We start with a 73-residue minibinder that sits against a DUF1850 domain-containing protein from Alphaproteobacteria, touching it with several strands and a long loop.

Here is the target: MFRSKLTVFGTRWLAFMASLFILSASAEADSLDGELCLFEGYSDQEIARYSVDSEGMFSLSFIHSVSLTPVLDIYEIKSTGIHQIAEMFEAHGAGLPSFAGDVGAKGWRHQDGKFVLDMDRQFDRIQLRIQREYLNILHLSDQDVTLADFGSSRLGIAICAN

And here is the starting design: QAFFAMKIKLKNGKTVTILYHPNEQQLAEEGMYTVLLLVRGKIVFVNVPEDATLKEVREIVKETAEEVVEEEQ

Predicted complex (target, then binder):
Amino acid sequence: MFRSKLTVFGTRWLAFMASLFILSASAEADSLDGELCLFEGYSDQEIARYSVDSEGMFSLSFIHSVSLTPVLDIYEIKSTGIHQIAEMFEAHGAGLPSFAGDVGAKGWRHQDGKFVLDMDRQFDRIQLRIQREYLNILHLSDQDVTLADFGSSRLGIAICAN
Amino acid sequence: QAFFAMKIKLKNGKTVTILYHPNEQQLAEEGMYTVLLLVRGKIVFVNVPEDATLKEVREIVKETAEEVVEEEQ
């Protein structure tokens, strides 16, 4: 027996007649997929929310103000919070691998014309400075979100509270 | 280039090169942003004020790098 025959949101009306069972099923479905919430400034004012893929991966890109080349920050949602697992840079042929060797950075690798620095940095909330000229983009499995379009110079990202 | 470089002098007179990368788009606490610091095979995250001058950023990074190196003896 299932809710799929109730069309897109039909289970909600019927669920309230037998509400306890359907609420329980809806809660389990929500717990299988994480959602990211976008907040205005440093506040708890939610302005958007997004589903993430089943692996809990998303990324943030921008143009670095000094190098004027793309940077990509890669994140994974885990039970302990949001973890930054890598940062990727455009490879510049003249010097960057030399610097990485000089400082002995572990997890530094070259991939497809980019340098990748593997890491593990935990966040409860990612706080972003947003500048249209630096093209801050949130990359999800199904869409890219141009963060400057929200009209704020500051946005927060966290796992949505339910 | 995405990284800045700095040489710091150890108490034994030897010099170590460190790399740092300000990530001005990734804020830390209110009014601060994150600098990624690479020193002697370690990644360290350093918070700096959003209104810090480049000189102030360099001083904060240098102080943190010296602490990391000194902890390794």

The binder's F3 rests on the target's F89, L96 and W108. Its long loop, through Q25 and L27, pairs backbone to backbone with the target's R129 and Q127, while its L36, L38, I43 and F45 cover the target's L117, M119 and R121. All structures and binding effects here are computed, and none has been tested by experiment. Each round alters the best design so far, which we call the parent.

Round one makes the substitutions N23→Y and E24→H, where N23 lies against the target's F62 and E24 hydrogen-bonds to its S65. Carrying both, the binder forms a weaker predicted interaction than the parent. No reliable pose emerges, so contacts cannot tell us why.

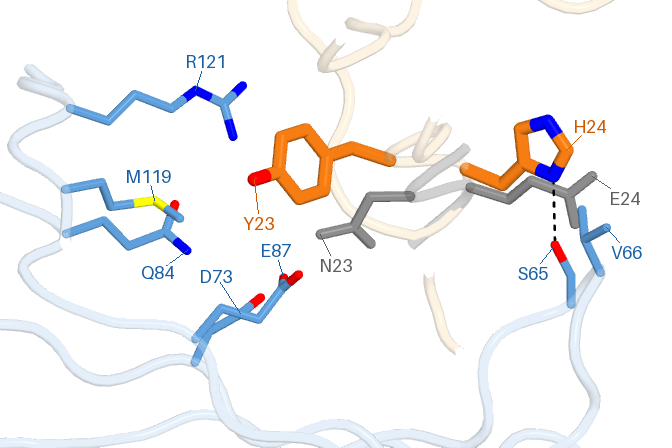
N23→Y and E24→H, with old side chains in gray, new ones in orange, and target residues including S65, V66 and D73 in blue. Dashes in these pictures mark polar contacts in a single prediction; the text follows the consensus of the predictions, so the two can differ.

Round two pairs Q1→F with N23→L. Q1 only grazes the target's V66, S67 and F99, and N23 leans on its F62. The binder is now expected to bind less readily, and its placement is again uncertain. Both rounds remove N23, which hints that the asparagine matters, but neither changes it alone.

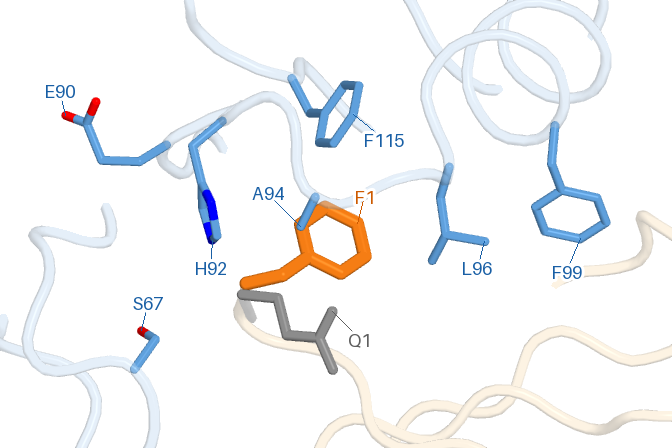
Q1→F, shown with the target's S67, L96 and F99.

Next come V39→L and E50→Y. V39 brushes the target's V103, while E50 forms a salt bridge with its R154. With this pair, the modeled grip is worse. We have no dependable pose, though tyrosine cannot supply the negative charge that suits an arginine partner.

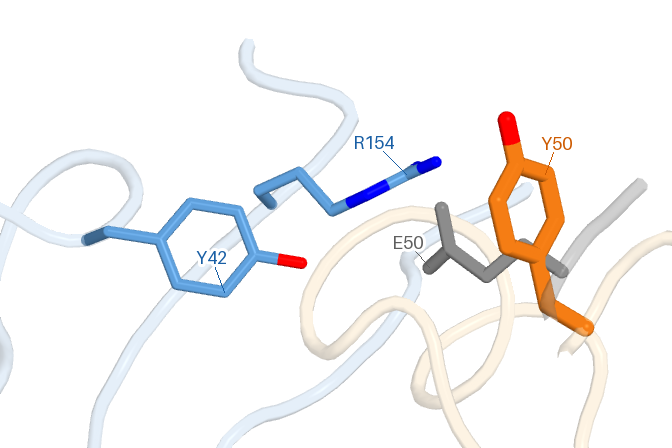
E50→Y near the target's Y42 and R154, with the variant laid onto the parent's pose.

Round four tries A2→L and M6→Q. A2 lightly touches the target's H64, S67 and F89, and M6 has no lasting contact. Once these are in place, the binder is predicted to bind more tightly, and it becomes the parent. L2 now settles against the target's F89, while Q6 stays off the interface. Leucine's longer reach toward an aromatic ring is a plausible reason, although the two substitutions are not tested apart.

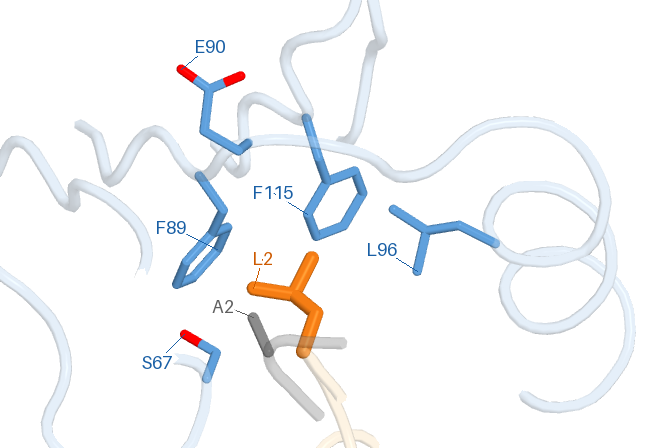
A2→L beside the target's S67, F89 and L96.

In round five we have H21→M and Q26→I. H21 hydrogen-bonds to the target's H64, and Q26 hydrogen-bonds to the target's Y75 and R121 while touching its F123. Carrying these, the binder forms a stronger computed interaction, so both go forward. M21 lies against the target's H64 and F89, and I26 stays on its F123. Elsewhere, the binder's T17 reaches the target's F99, and its Q25 loses a hydrogen bond to the target's Q131. Nonpolar packing may serve these aromatic surroundings better than hydrogen bonds that must compete with water.

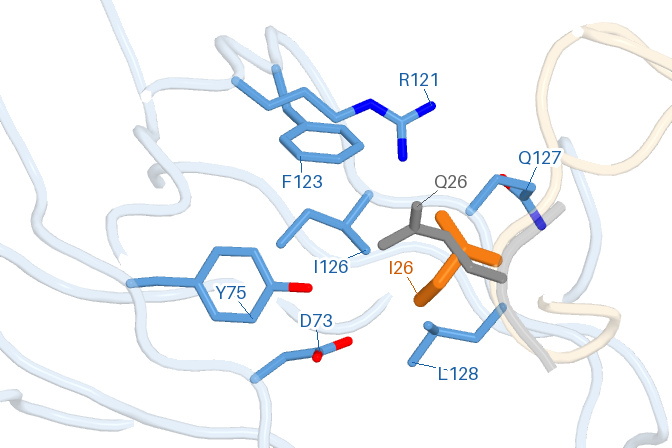
Q26→I among the target's Y75, R121 and F123.

Round six shortens two side chains, through L19→A and E24→S. L19 rests on the target's F99, and E24 still bonds to its S65. The binder now binds less readily in the prediction. A19 keeps touching the target's F99, but T17 no longer does, and S24 only skims the target's S65 and R129. A new backbone hydrogen bond from the binder's F3 to the target's A94 apparently cannot make up for the thinner contact.

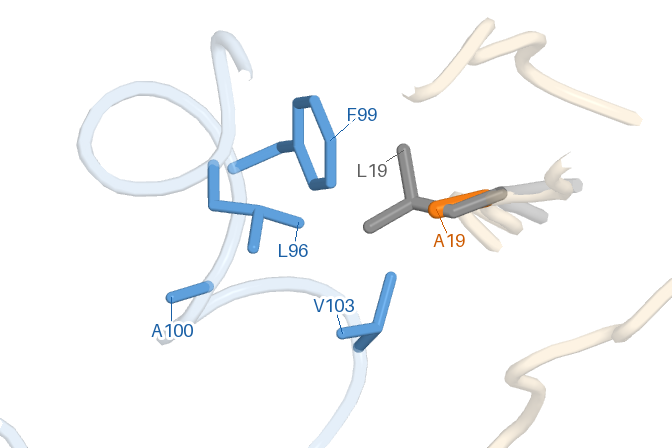
L19→A next to the target's F99, A100 and V103.

Round seven brings L27→N and F45→W. L27 lies across the target's Q127, L128 and R129, and F45 covers its M119 and R121. With these, the predicted grip is far worse. N27 keeps the backbone bond and packing with the target's Q127 but lets go of its L128 and R129, whereas W45 keeps the same partners. That points to the lost leucine packing as the likelier cause.

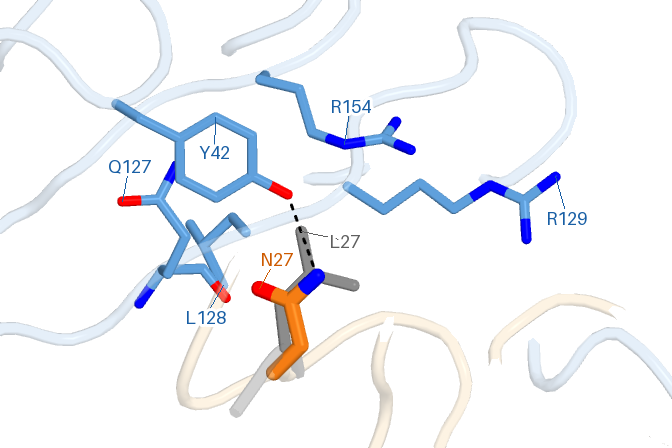
L27→N alongside the target's Q127, L128 and R129.

Now consider I26→H and R40→L. I26 sits on the target's F123, and R40 just reaches its V103. Once both are made, the binder is expected to bind about as before, and the parent stays. H26 moves to the target's F62 and hydrogen-bonds to its D73, while L40 finds no steady partner. The binder's E50 gains a salt bridge to the target's R129, but its T34 loses hold of the target's R121. The gains and losses may simply cancel.

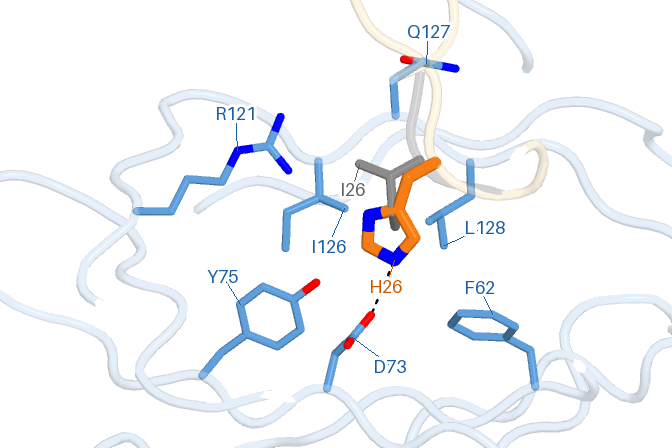
I26→H with the target's F62, D73 and R121.

Round nine introduces E29→W and L36→Y. E29 grazes the target's Y42, and L36 presses on its L117. Carrying the two aromatics, the binder forms a far weaker modeled interaction. W29 is no more engaged than the glutamate, while Y36 spreads over the target's E87, L117 and M119. Meanwhile the binder's F4 and M21 come off the target's V66 and H64, respectively. Perhaps the tyrosine is too bulky and props the surfaces apart.

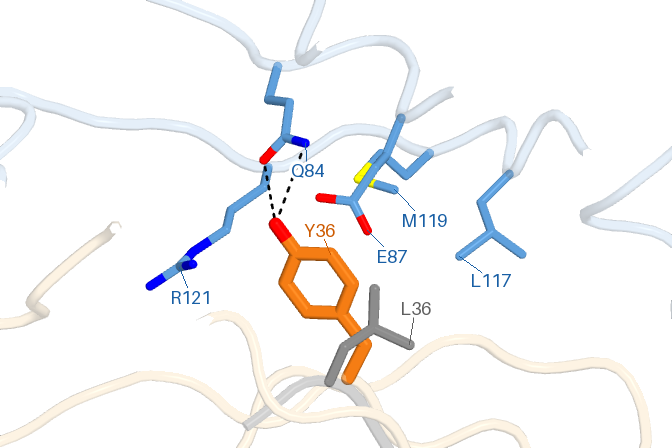
L36→Y facing the target's E87, L117 and M119.

Round ten tests M21→D and G41→D. M21 contacts the target's H64 and F89, and G41 shares a backbone hydrogen bond with its V103. The binder is now predicted to bind less readily. D21 hydrogen-bonds to the target's H64 but sits close to its E87, where like charges probably repel. D41 loses the backbone bond and merely brushes the target's G104 and K106. New links elsewhere, from the binder's R40 and E50, seem not to compensate.

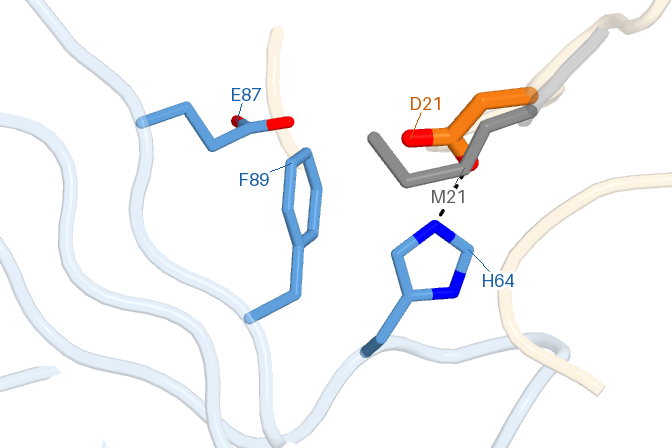
M21→D beside the target's H64, E87 and F89.

We turn to F3→Y and F4→L. F3 nestles among the target's F89, L96 and W108, and F4 lies on its V66. With this pair, the computed grip is far worse. Y3 leaves the cluster and only skims the target's A94, and L4 makes no stable contact. Losing two neighboring hydrophobic anchors would explain a drop this large, though we cannot divide the blame.

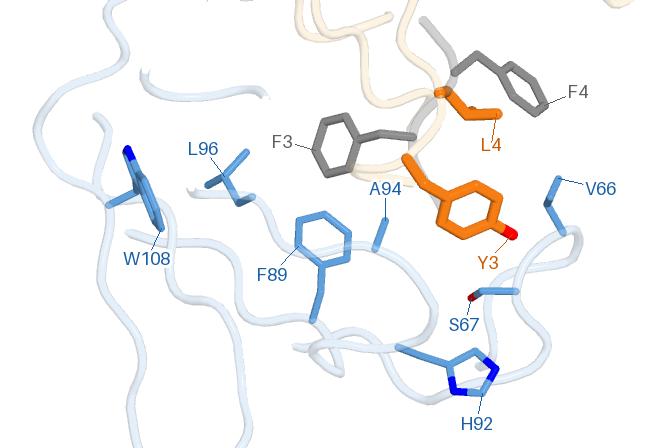
F3→Y and F4→L with the target's V66, F89, L96 and W108.

Round twelve changes two strand residues, with L19→P and I43→L. L19 touches the target's F99, and I43 its L117. Once they are replaced, the binder is expected to bind more loosely. Both contacts survive, and L43 adds the target's M119, but the binder's F3 slips off the target's W108. Proline lacks a backbone NH and fits poorly in most strands, so a distorted sheet is one possible cause.

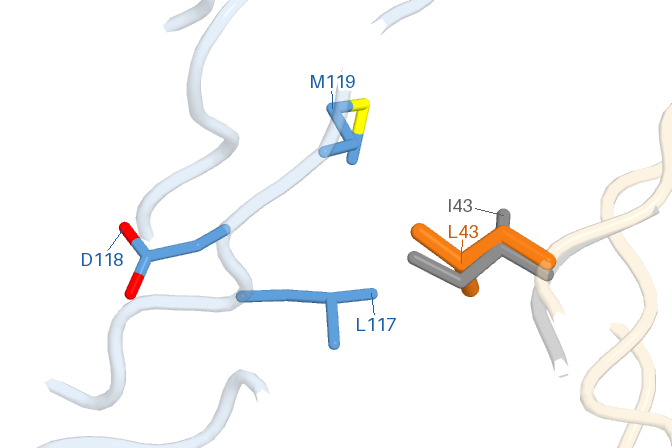
I43→L against the target's L117, D118 and M119.

Round thirteen combines P22→L and E29→H. P22 hydrogen-bonds through its backbone to the target's H64, and E29 hardly meets the target's Y42. Carrying these, the binder forms a predicted interaction that about matches the parent's, so we keep the parent. Both contacts persist, although the binder's F4 and A5 lose their packing. A backbone bond and a glancing touch probably depend little on the side chain.

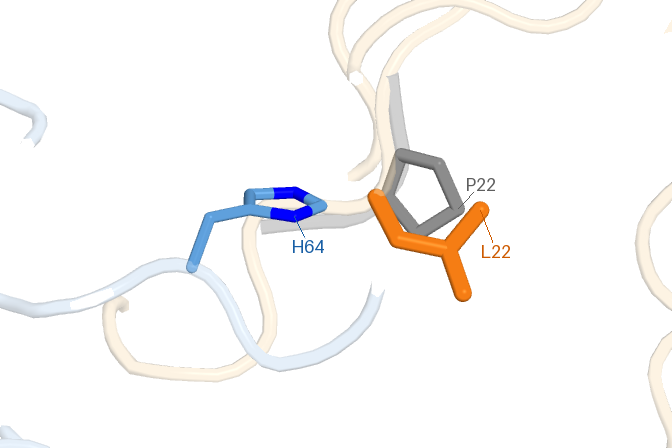
P22→L next to the target's H64.

Round fourteen takes F3→Y with E24→D. F3 occupies the target's F89, L96 and W108 cluster, and E24 bonds to the target's S65. The modeled binder now binds less readily. This time Y3 stays in the cluster, and D24 keeps the hydrogen bond and adds a salt bridge to the target's R129. The visible loss is between the binder's M21 and the target's F89, so the contacts explain little. Both Y3 variants fare worse, however, suggesting that a hydroxyl is unwelcome on this nonpolar patch.

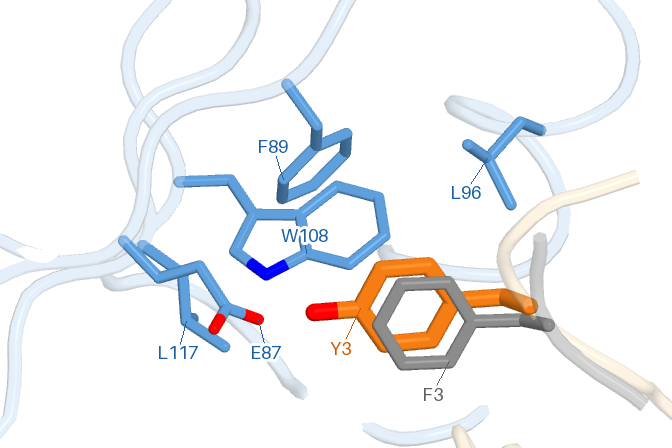
F3→Y among the target's F89, L96 and W108.

Next are L27→K and L38→F. L27 runs along the target's Q127 to R129, and in this parent L38 touches the target's W108. With these, the expected grip is far worse, and the binder cannot be placed with confidence. Lysine near the target's R129 and R154 could be repelled, or phenylalanine could crowd its neighbors, but both ideas are conjecture.

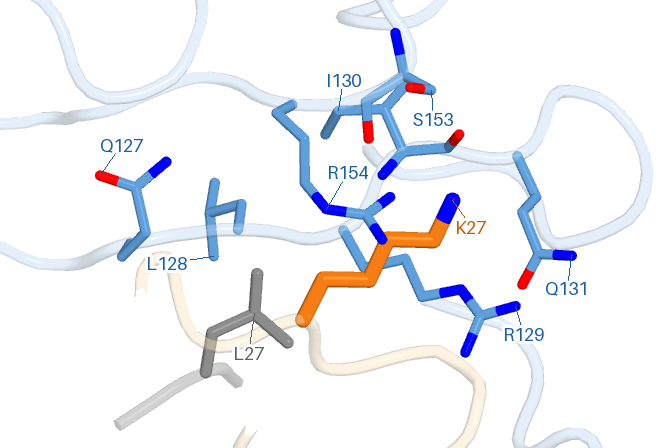
L27→K near the target's Q127, R129 and R154, with the variant laid onto the parent's pose.

Round sixteen makes E24→R and E30→Q. E24 has its hydrogen bond to the target's S65, and E30 leans on the target's Y42. Once both are changed, the binder is predicted to bind far more loosely. It takes a different pose, in which neither new residue holds on to the target. Removing two negative charges and adding a positive one may suit this arginine-bearing surface poorly.

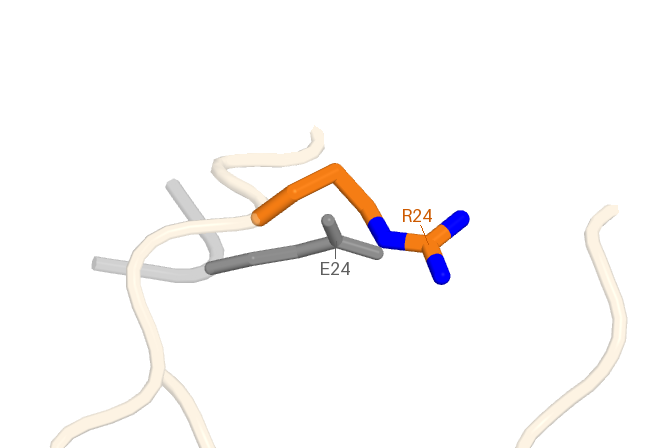
E24→R, with the parent laid onto the new pose and no target residue close enough to draw.

Round seventeen tries T34→W and G41→S. T34 both touches and hydrogen-bonds to the target's R121, and G41 pairs with the backbone of the target's V103. Carrying these, the binder forms a weaker computed interaction. W34 still lies against the arginine, but both hydrogen bonds are gone. Serine, like aspartate earlier, loses the backbone pairing, so this turn may need a shape that glycine adopts most easily.

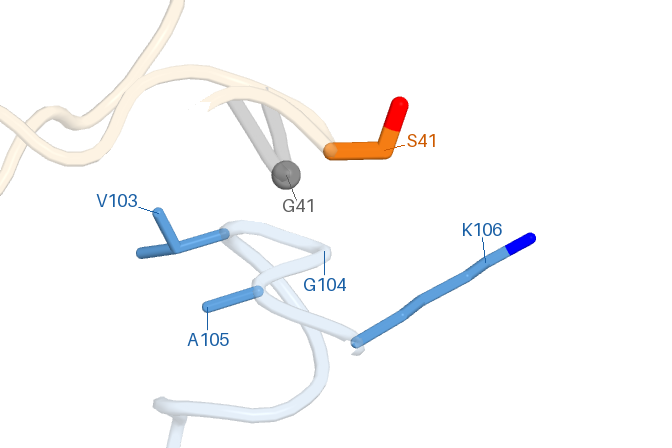
G41→S beside the target's V103, G104 and K106.

Round eighteen joins E24→P with F45→W. E24 bonds to the target's S65, and F45 covers its M119 and R121. The binder is now expected to bind more readily, and it becomes the parent. P24 rests on the target's V66, W45 keeps the phenylalanine's partners, and the binder's Q25 takes over the target's S65, bonding to both its side chain and its backbone. Proline may stiffen the loop in a shape that positions Q25 well. W45 also appears in round seven's much poorer variant, which strengthens our suspicion of L27→N there, but its own contribution is unknown.

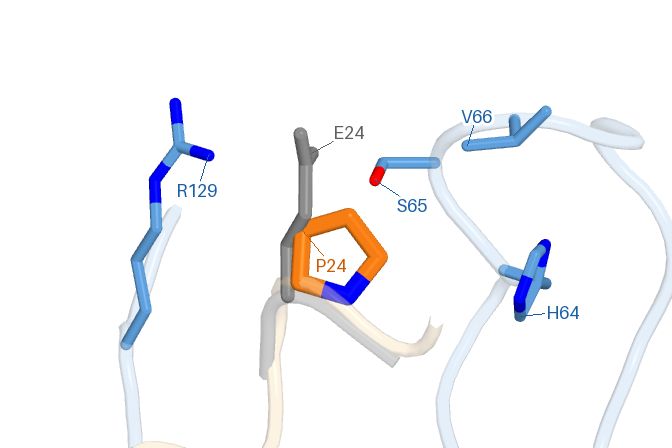
E24→P with the target's H64, S65 and V66.

Round nineteen brings Q25→D and R40→K. Q25 lies against the target's F62, H64 and S65 and hydrogen-bonds with its I63, S65 and R129, while R40 brushes the target's V103. With this pair, the predicted grip is worse. D25 loses the target's I63 and H64, although K40 gains a backbone bond to the target's V103. Aspartate is shorter and lacks glutamine's hydrogen-bond donor, which probably leaves the network incomplete.

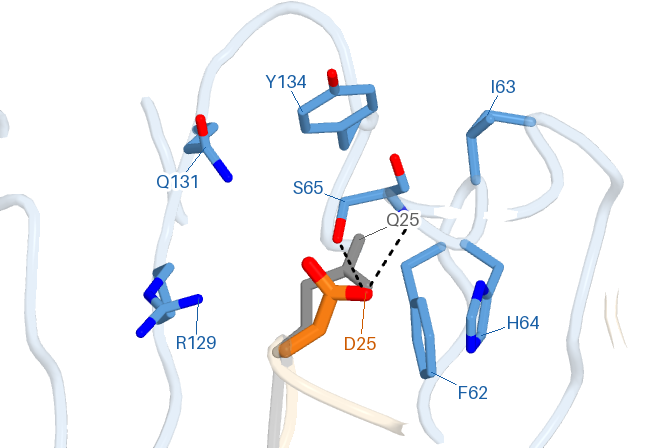
Q25→D among the target's F62, I63, H64, S65 and R129.

The best design overall is therefore the one from round eighteen. It carries A2→L, M6→Q, H21→M, E24→P, Q26→I and F45→W, has a confidently modeled interface, and is predicted to bind far better than the start.

Here is its sequence: QLFFAQKIKLKNGKTVTILYMPNPQILAEEGMYTVLLLVRGKIVWVNVPEDATLKEVREIVKETAEEVVEEEQ

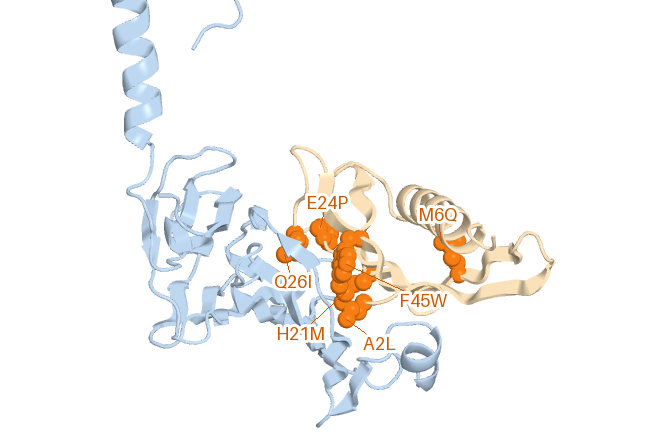
The whole final complex, with the target in pale blue, the binder in pale orange, and side chains that differ from the start as orange spheres.

So what does this target want from a binder? Our substitutions all come in pairs, so each preference is an inference. The predictions favor hydrophobic cover for the target's F89, L96, W108 and V66, supplied by the binder's L2, F3 and F4, with L19 on the target's F99. They favor nonpolar side chains over the target's L117 and M119 too, with leucine at binder position 36, isoleucine at 43 and an aromatic at 45. Methionine at 21 and isoleucine at 26 help as a pair, though neither is a steady contact in the final model.

In the binder's long loop, the predictions favor proline at 24, glutamine at 25 to bond with the target's I63 and S65, and leucine at 27 to lie along the target's Q127 to R129. Around that core, they favor keeping the binder's T34 for the target's R121, its G41 for the backbone of the target's V103, and its E50 for the target's R154.

They count against a hydroxyl on the binder's F3, an acid at its position 21, alanine or proline at 19, large rings at 34 or 36, polar replacements for L27, and added positive charge in the long loop. Above all, they favor designs that add close packing while leaving the hydrophobic anchors and backbone pairing in place.